Engineer: The target is the flagellar protein FlbD from Bacillota, possibly just one domain of it, and the binder is a 125-residue nanobody.

Target sequence: MIQLTRINGKAFTLNALLIEQVEALPDTTISLTTGKKIIVKDTEYEVTKKTRAFYKEIGLFASNMTEKGAQDV

Starting nanobody: EVQLVESGGGVVQPGRSLRLSCAASGFLLSDYDNHWVRQAPGKGLEWIGNIDQDGNTEYNPSLKSLVTISRDDSTNTLYLQMNSLRAEDTAIYYCAREDVDYYEPFGPAVYYYSWGKGTLVTVSS

What is the site like?

Analyst: With each chain numbered sequentially, not by an antibody scheme, it includes the target's hydrophobic F12, L14, L32 and I38 on strands and L17 and L18 in a helix. Alongside are polar T13, N15 and T34 and basic R6, K10 and K36. All structures and outcomes here are computed rather than measured.

Engineer: The first step is Y to T at position 113, in the binder's CDR3 loop. Should it bind worse than the start?

Analyst: Yes, it is predicted to bind worse. An aromatic ring gives way to a small polar side chain, but neither version is placed reliably on the target, so contacts cannot explain it. The start remains the working design.

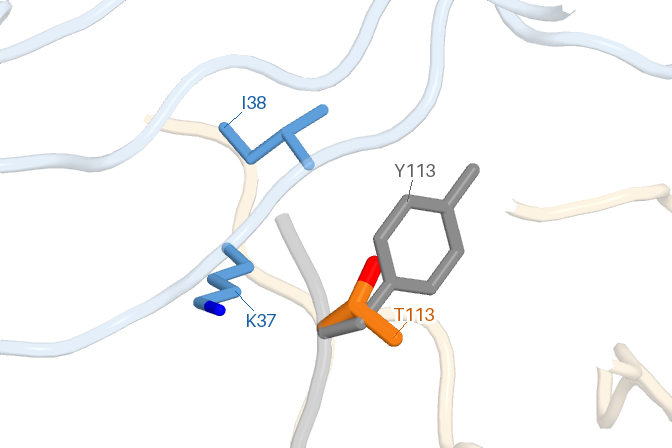
Y to T at position 113 near target K37 and I38, with the old binder laid onto the new pose, the old side chain gray, the new one orange and target residues blue. Only one of the repeated predictions is pictured each time, with dashes for its possible hydrogen bonds; only those that persist from model to model count as bonds in the text.

Engineer: Verdict on E to D at position 104 with Y to F at position 111, both in CDR3?

Analyst: Neutral, by prediction, so neither is kept. Both mutations are conservative, and the binder's placement stays uncertain.

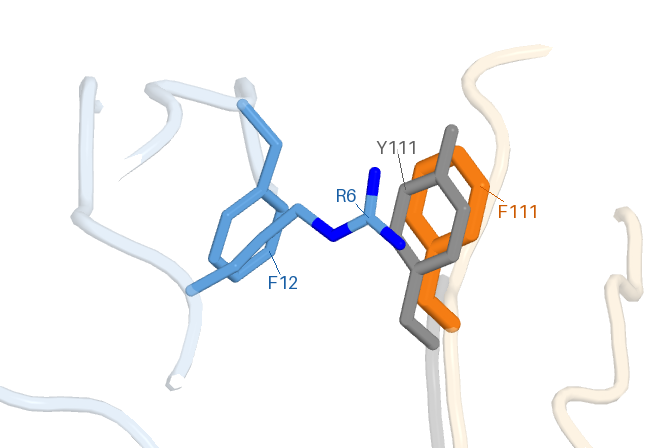
Y to F at position 111, with target R6 and F12.

Engineer: What happens if we pair Y to F at position 111 with G to I at position 107?

Analyst: Predicted binding is roughly unchanged. Even with a branched side chain replacing a flexible CDR3 glycine, no dependable binding mode appears, and we stay with the start.

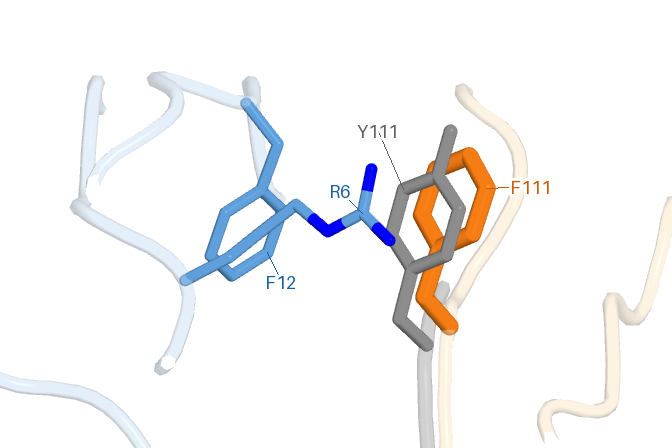
Y to F at position 111, beside target R6 and F12.

Engineer: Could P to T at position 108 weaken the interaction?

Analyst: Unlikely; it is predicted to strengthen it. The binder now takes a credible position, with T108 in CDR3 resting against target M1. Replacing proline frees the backbone and adds an amide hydrogen and a hydroxyl, any of which may help the loop fit. This becomes the working design.

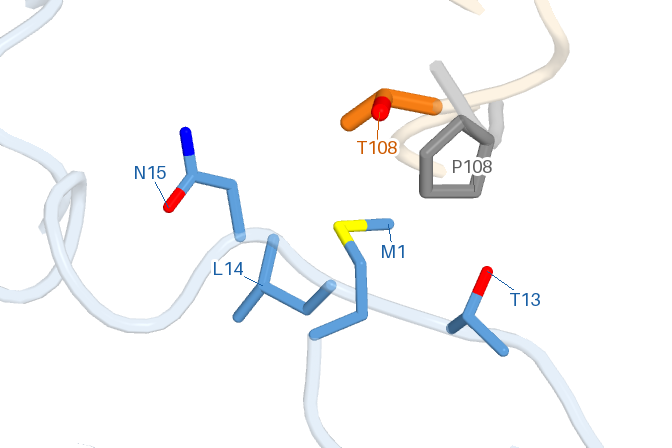
P to T at position 108, with target M1, T13, L14 and N15.

Engineer: Should G to T at position 107 bind worse than the working design?

Analyst: No, it is expected to bind about the same. Neither residue holds a contact with the target, which may explain the tolerance. Glycine stays.

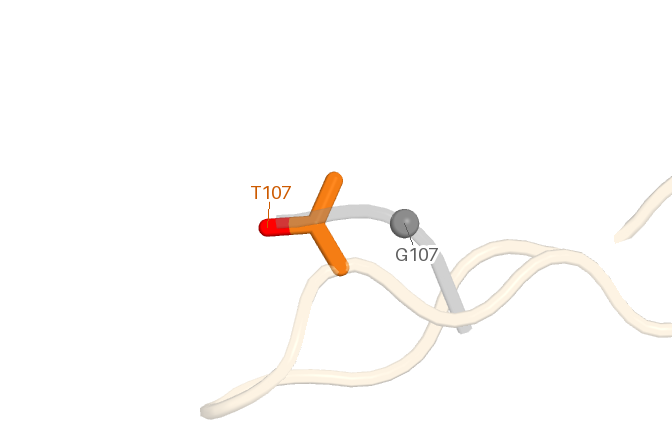
G to T at position 107, with no target residue close enough to draw.

Engineer: Verdict on Y to T at position 112, also in CDR3?

Analyst: Beneficial in the predictions, and it is carried forward. The tyrosine lies against target K36 and hydrogen bonds to it, whereas threonine only grazes K36, K37 and I38. The contacts don't explain the gain, though a smaller side chain might let the loop settle more easily.

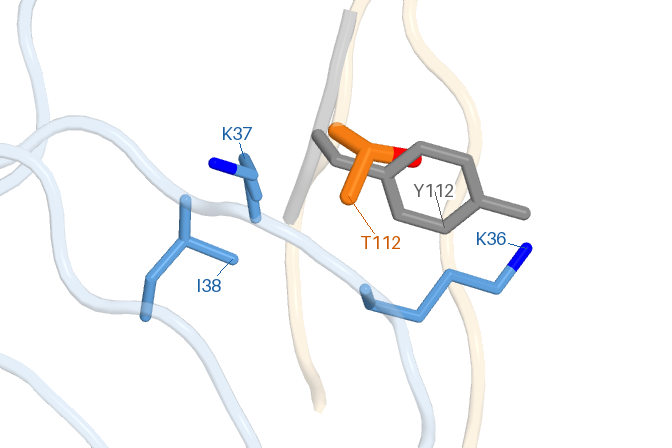
Y to T at position 112, with target K36, K37 and I38.

Engineer: What happens with P to G at position 105 plus Y to F at position 111?

Analyst: Predicted binding improves, and both join the working design. Position 105 has no lasting target contact either way, and both rings at 111 sit against target R6 and F12. The differences lie elsewhere. Binder F106 gains a backbone hydrogen bond to target N15 and packing against L18, and binder T108 gains a hydrogen bond to the backbone of target T13. Binder W115 loses its contact with target I7. Glycine may let CDR3 rearrange, but neither mutation is tested alone.

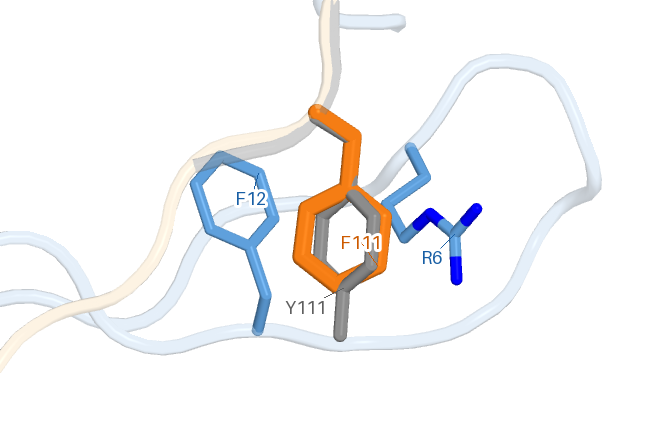
Y to F at position 111, shown with target R6 and F12.

Engineer: Take Y to E at position 103, T to V at position 108, V to L at position 110 and F to Y at position 111. Could this CDR3 set weaken the interaction?

Analyst: Yes, it is predicted to, so it is dropped. Binder Y103 touches target L18 and T34 and hydrogen bonds to T34, while glutamate holds none of that. Valine at 108 has no hydroxyl for the bond to target T13, and it moves from L14 and N15 to M1. Leucine at 110 keeps target L32 but loses I38, and the ring at 111 keeps its partners. Binder F106 also lets go of target N15. Any of these losses could contribute.

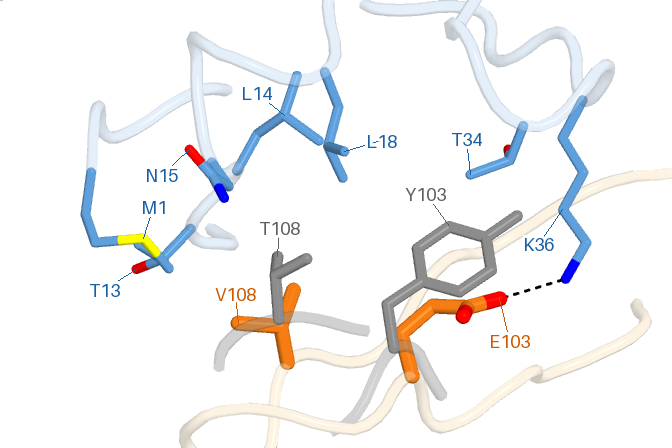
T to V at position 108 and Y to E at position 103, with target residues including M1, T13, N15, L18 and T34.

Engineer: Should D to S at position 33, in CDR1, make binding worse?

Analyst: No, the prediction is about the same. Neither side chain engages the target steadily, so this charge seems to matter little. The working design keeps aspartate.

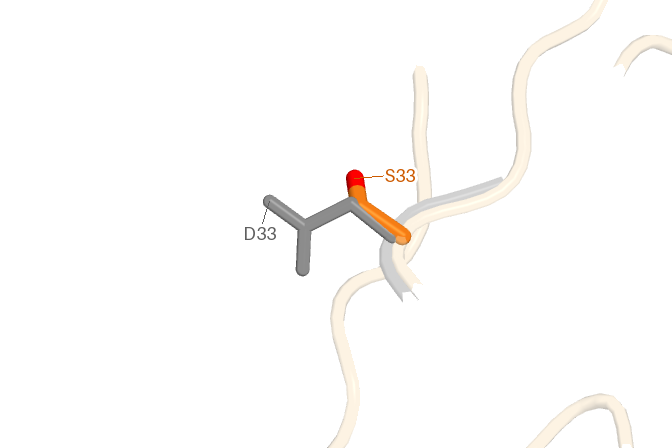
D to S at position 33, with no target residue near enough to show.

Engineer: Verdict on F to Y at position 106?

Analyst: Neutral, as modelled. Both residues make the backbone hydrogen bond to target N15 and nestle against N15 and L18. The added hydroxyl appears to offer nothing, and phenylalanine stays.

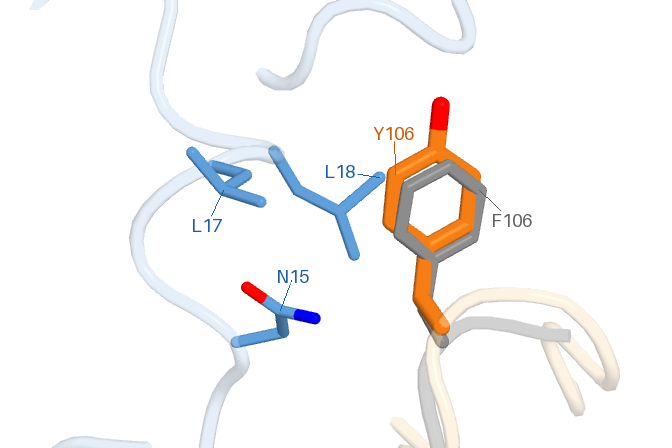
F to Y at position 106, with target N15, L17 and L18.

Engineer: What happens if we go with T to D at position 108?

Analyst: Predicted binding gets weaker, so threonine stays. Aspartate hydrogen bonds to target T13 through both backbone and side chain, but gives up threonine's packing against L14 and N15. Binder Y103 and F106 both lose target L18, and F106 loses its bond to N15. Extra polar bonding at one spot apparently fails to repay a poorer fit along the loop.

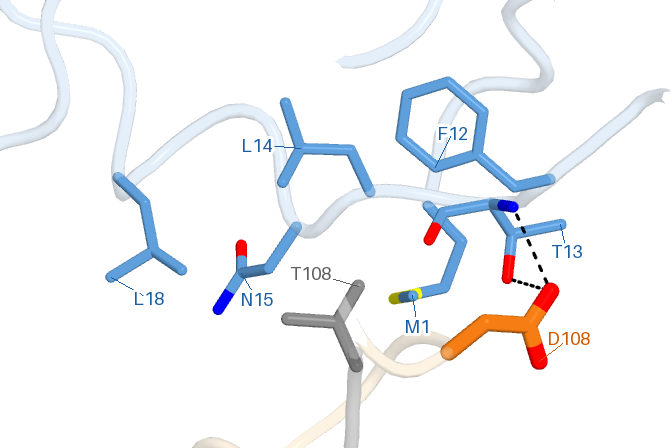
T to D at position 108, with target M1, F12, T13, L14, N15 and L18.

Engineer: Could L to T at position 28, D to G at position 54, D to T at position 101 and A to Y at position 109 together weaken the interaction?

Analyst: Unlikely; they are expected to strengthen it, and all are kept. Positions 28 in CDR1 and 54 in CDR2 have no stable target contact before or after. In CDR3, position 109 only brushes target F12 and T13 either way, while 101 trades a salt bridge with target K36 for packing against it. Binder Y103 and T112 also close in on K36, although V110 loses target I38. Surrounding the lysine's long hydrocarbon stem may be worth more than pairing its charge, but no single mutation can take the credit.

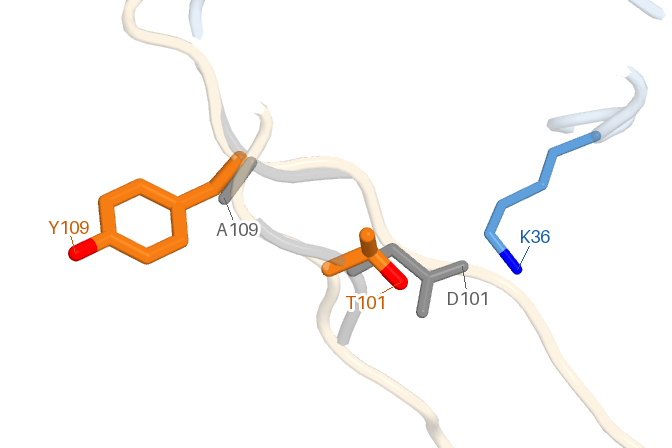
D to T at position 101 and A to Y at position 109, with target K36.

Engineer: Should T to Y at position 101 with T to L at position 108 bind worse than the working design?

Analyst: Yes, far worse by prediction, and both are discarded. T101 lies against target K36, and T108 bonds to target T13 while touching L14 and N15. The variant has no trustworthy placement at all. The larger side chains may crowd these spots, and leucine cannot supply a hydroxyl.

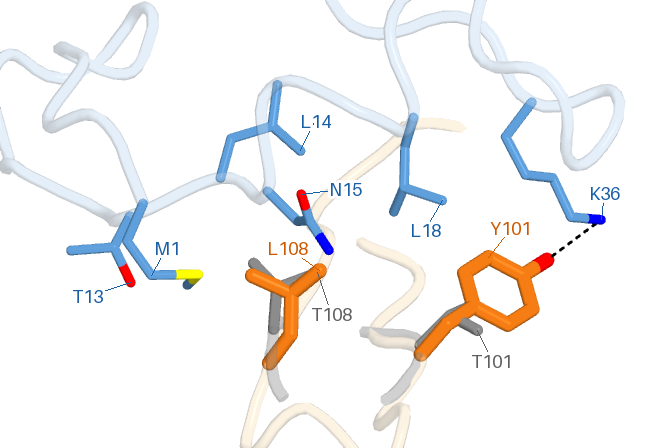
T to L at position 108 and T to Y at position 101, with target residues including T13, L14, N15 and K36.

Engineer: Verdict on Y to F at position 103, F to M at position 106, T to L at position 108 and F to Y at position 111?

Analyst: Strongly detrimental in the predictions, so the working design stands. The set removes the hydroxyls at 103 and 108, suited to bonding with target T34 and T13, and the ring at 106 that covers target N15, L17 and L18. It also adds a hydroxyl near target R6 and F12. The complex becomes too uncertain to read, and the blame cannot be divided.

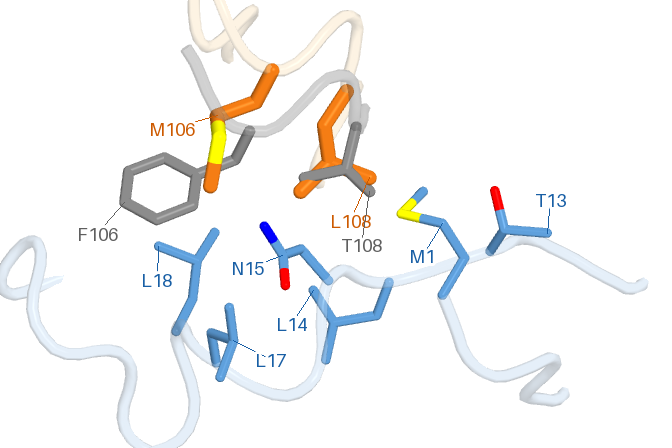
T to L at position 108 and F to M at position 106, with target M1, T13, L14, N15, L17 and L18.

Engineer: What happens with F to E at position 111 alone?

Analyst: Modelled binding gets much weaker, and phenylalanine stays. Glutamate might look like a partner for target R6, yet the binder no longer finds a convincing position. The patch formed by R6 and F12 probably needs a broad, flat ring, which phenylalanine and tyrosine both offer.

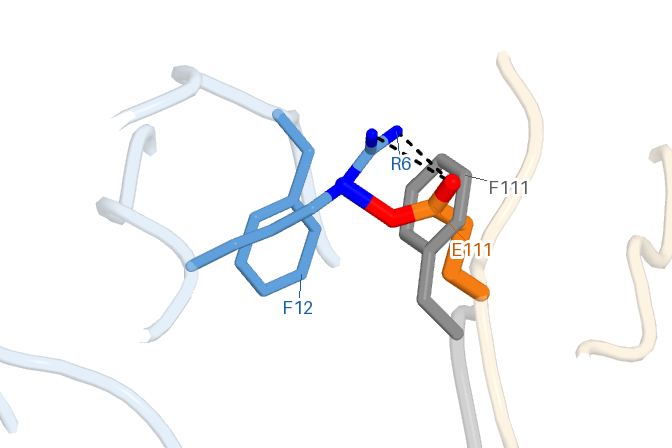
F to E at position 111, with target R6 and F12.

Engineer: Could T to I at position 101, Y to F at position 103, F to D at position 106 and T to R at position 108 weaken the interaction?

Analyst: Yes, a large loss is predicted, and none is kept. The old residues meet target K36, T34 and the stretch from T13 to L18, while the new ones cannot be placed with confidence. An acid beside the target's leucines and a bulky arginine at 108 are plausible causes, but this step isolates neither.

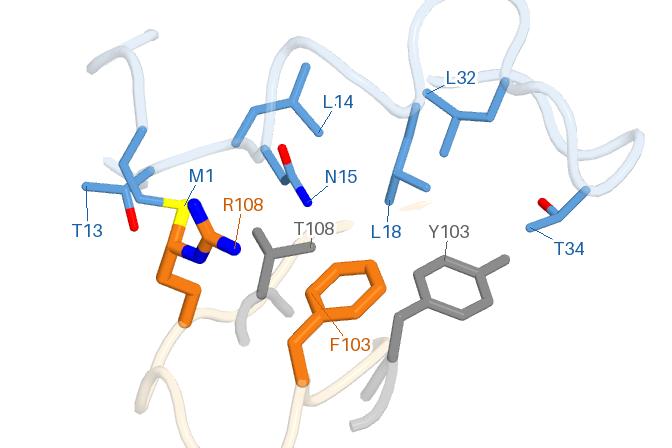
T to R at position 108 and Y to F at position 103, with target residues including T13, N15, L18, L32 and T34.

Engineer: Which design is best overall?

Analyst: The one carrying T28, G54, T101, G105, T108, Y109, F111 and T112. It is predicted to bind far better than the start, with moderate confidence in its interface.

Final nanobody: EVQLVESGGGVVQPGRSLRLSCAASGFTLSDYDNHWVRQAPGKGLEWIGNIDQGGNTEYNPSLKSLVTISRDDSTNTLYLQMNSLRAEDTAIYYCAREDVTYYEGFGTYVFTYSWGKGTLVTVSS

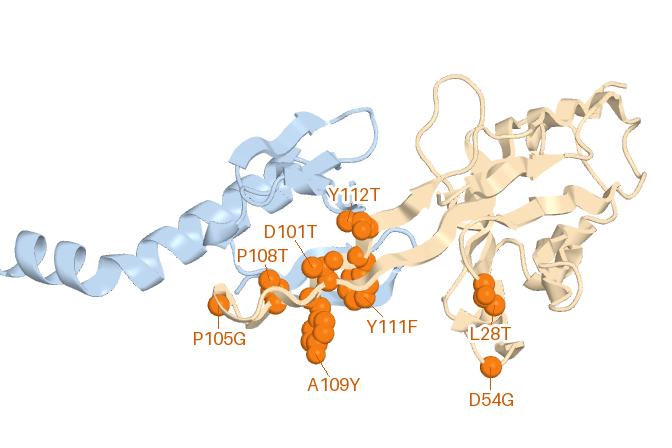
The whole final complex, with the target pale blue, the binder pale orange and side chains that differ from the start as orange spheres.

Engineer: So what does this target want from a binder?

Analyst: The predictions favor an interface carried mainly by CDR3. They favor threonine at 108, bonding to the backbone of target T13 while fitting against L14 and N15, and an aromatic ring at 111 against target R6 and F12. Phenylalanine or tyrosine suits 106, by target N15 and L18, and threonine is preferred to tyrosine at 112. With support only from combined mutations, they also favor Y103 at target L18 and T34, T101 at K36, V110 at L32 and a flexible G105.

Binder Y113 and framework W47 cover target I7, and framework L45 makes backbone hydrogen bonds to target D27 and K41. Binder E58 and E98 form salt bridges with target K10 and R6, respectively. Of these binder positions, only 113 is varied here.

The predictions argue against an acid at 108 or 111 and against threonine at 113, at least in the starting design. Every combination that replaces T108 with a hydrophobic or bulky residue is also expected to bind worse.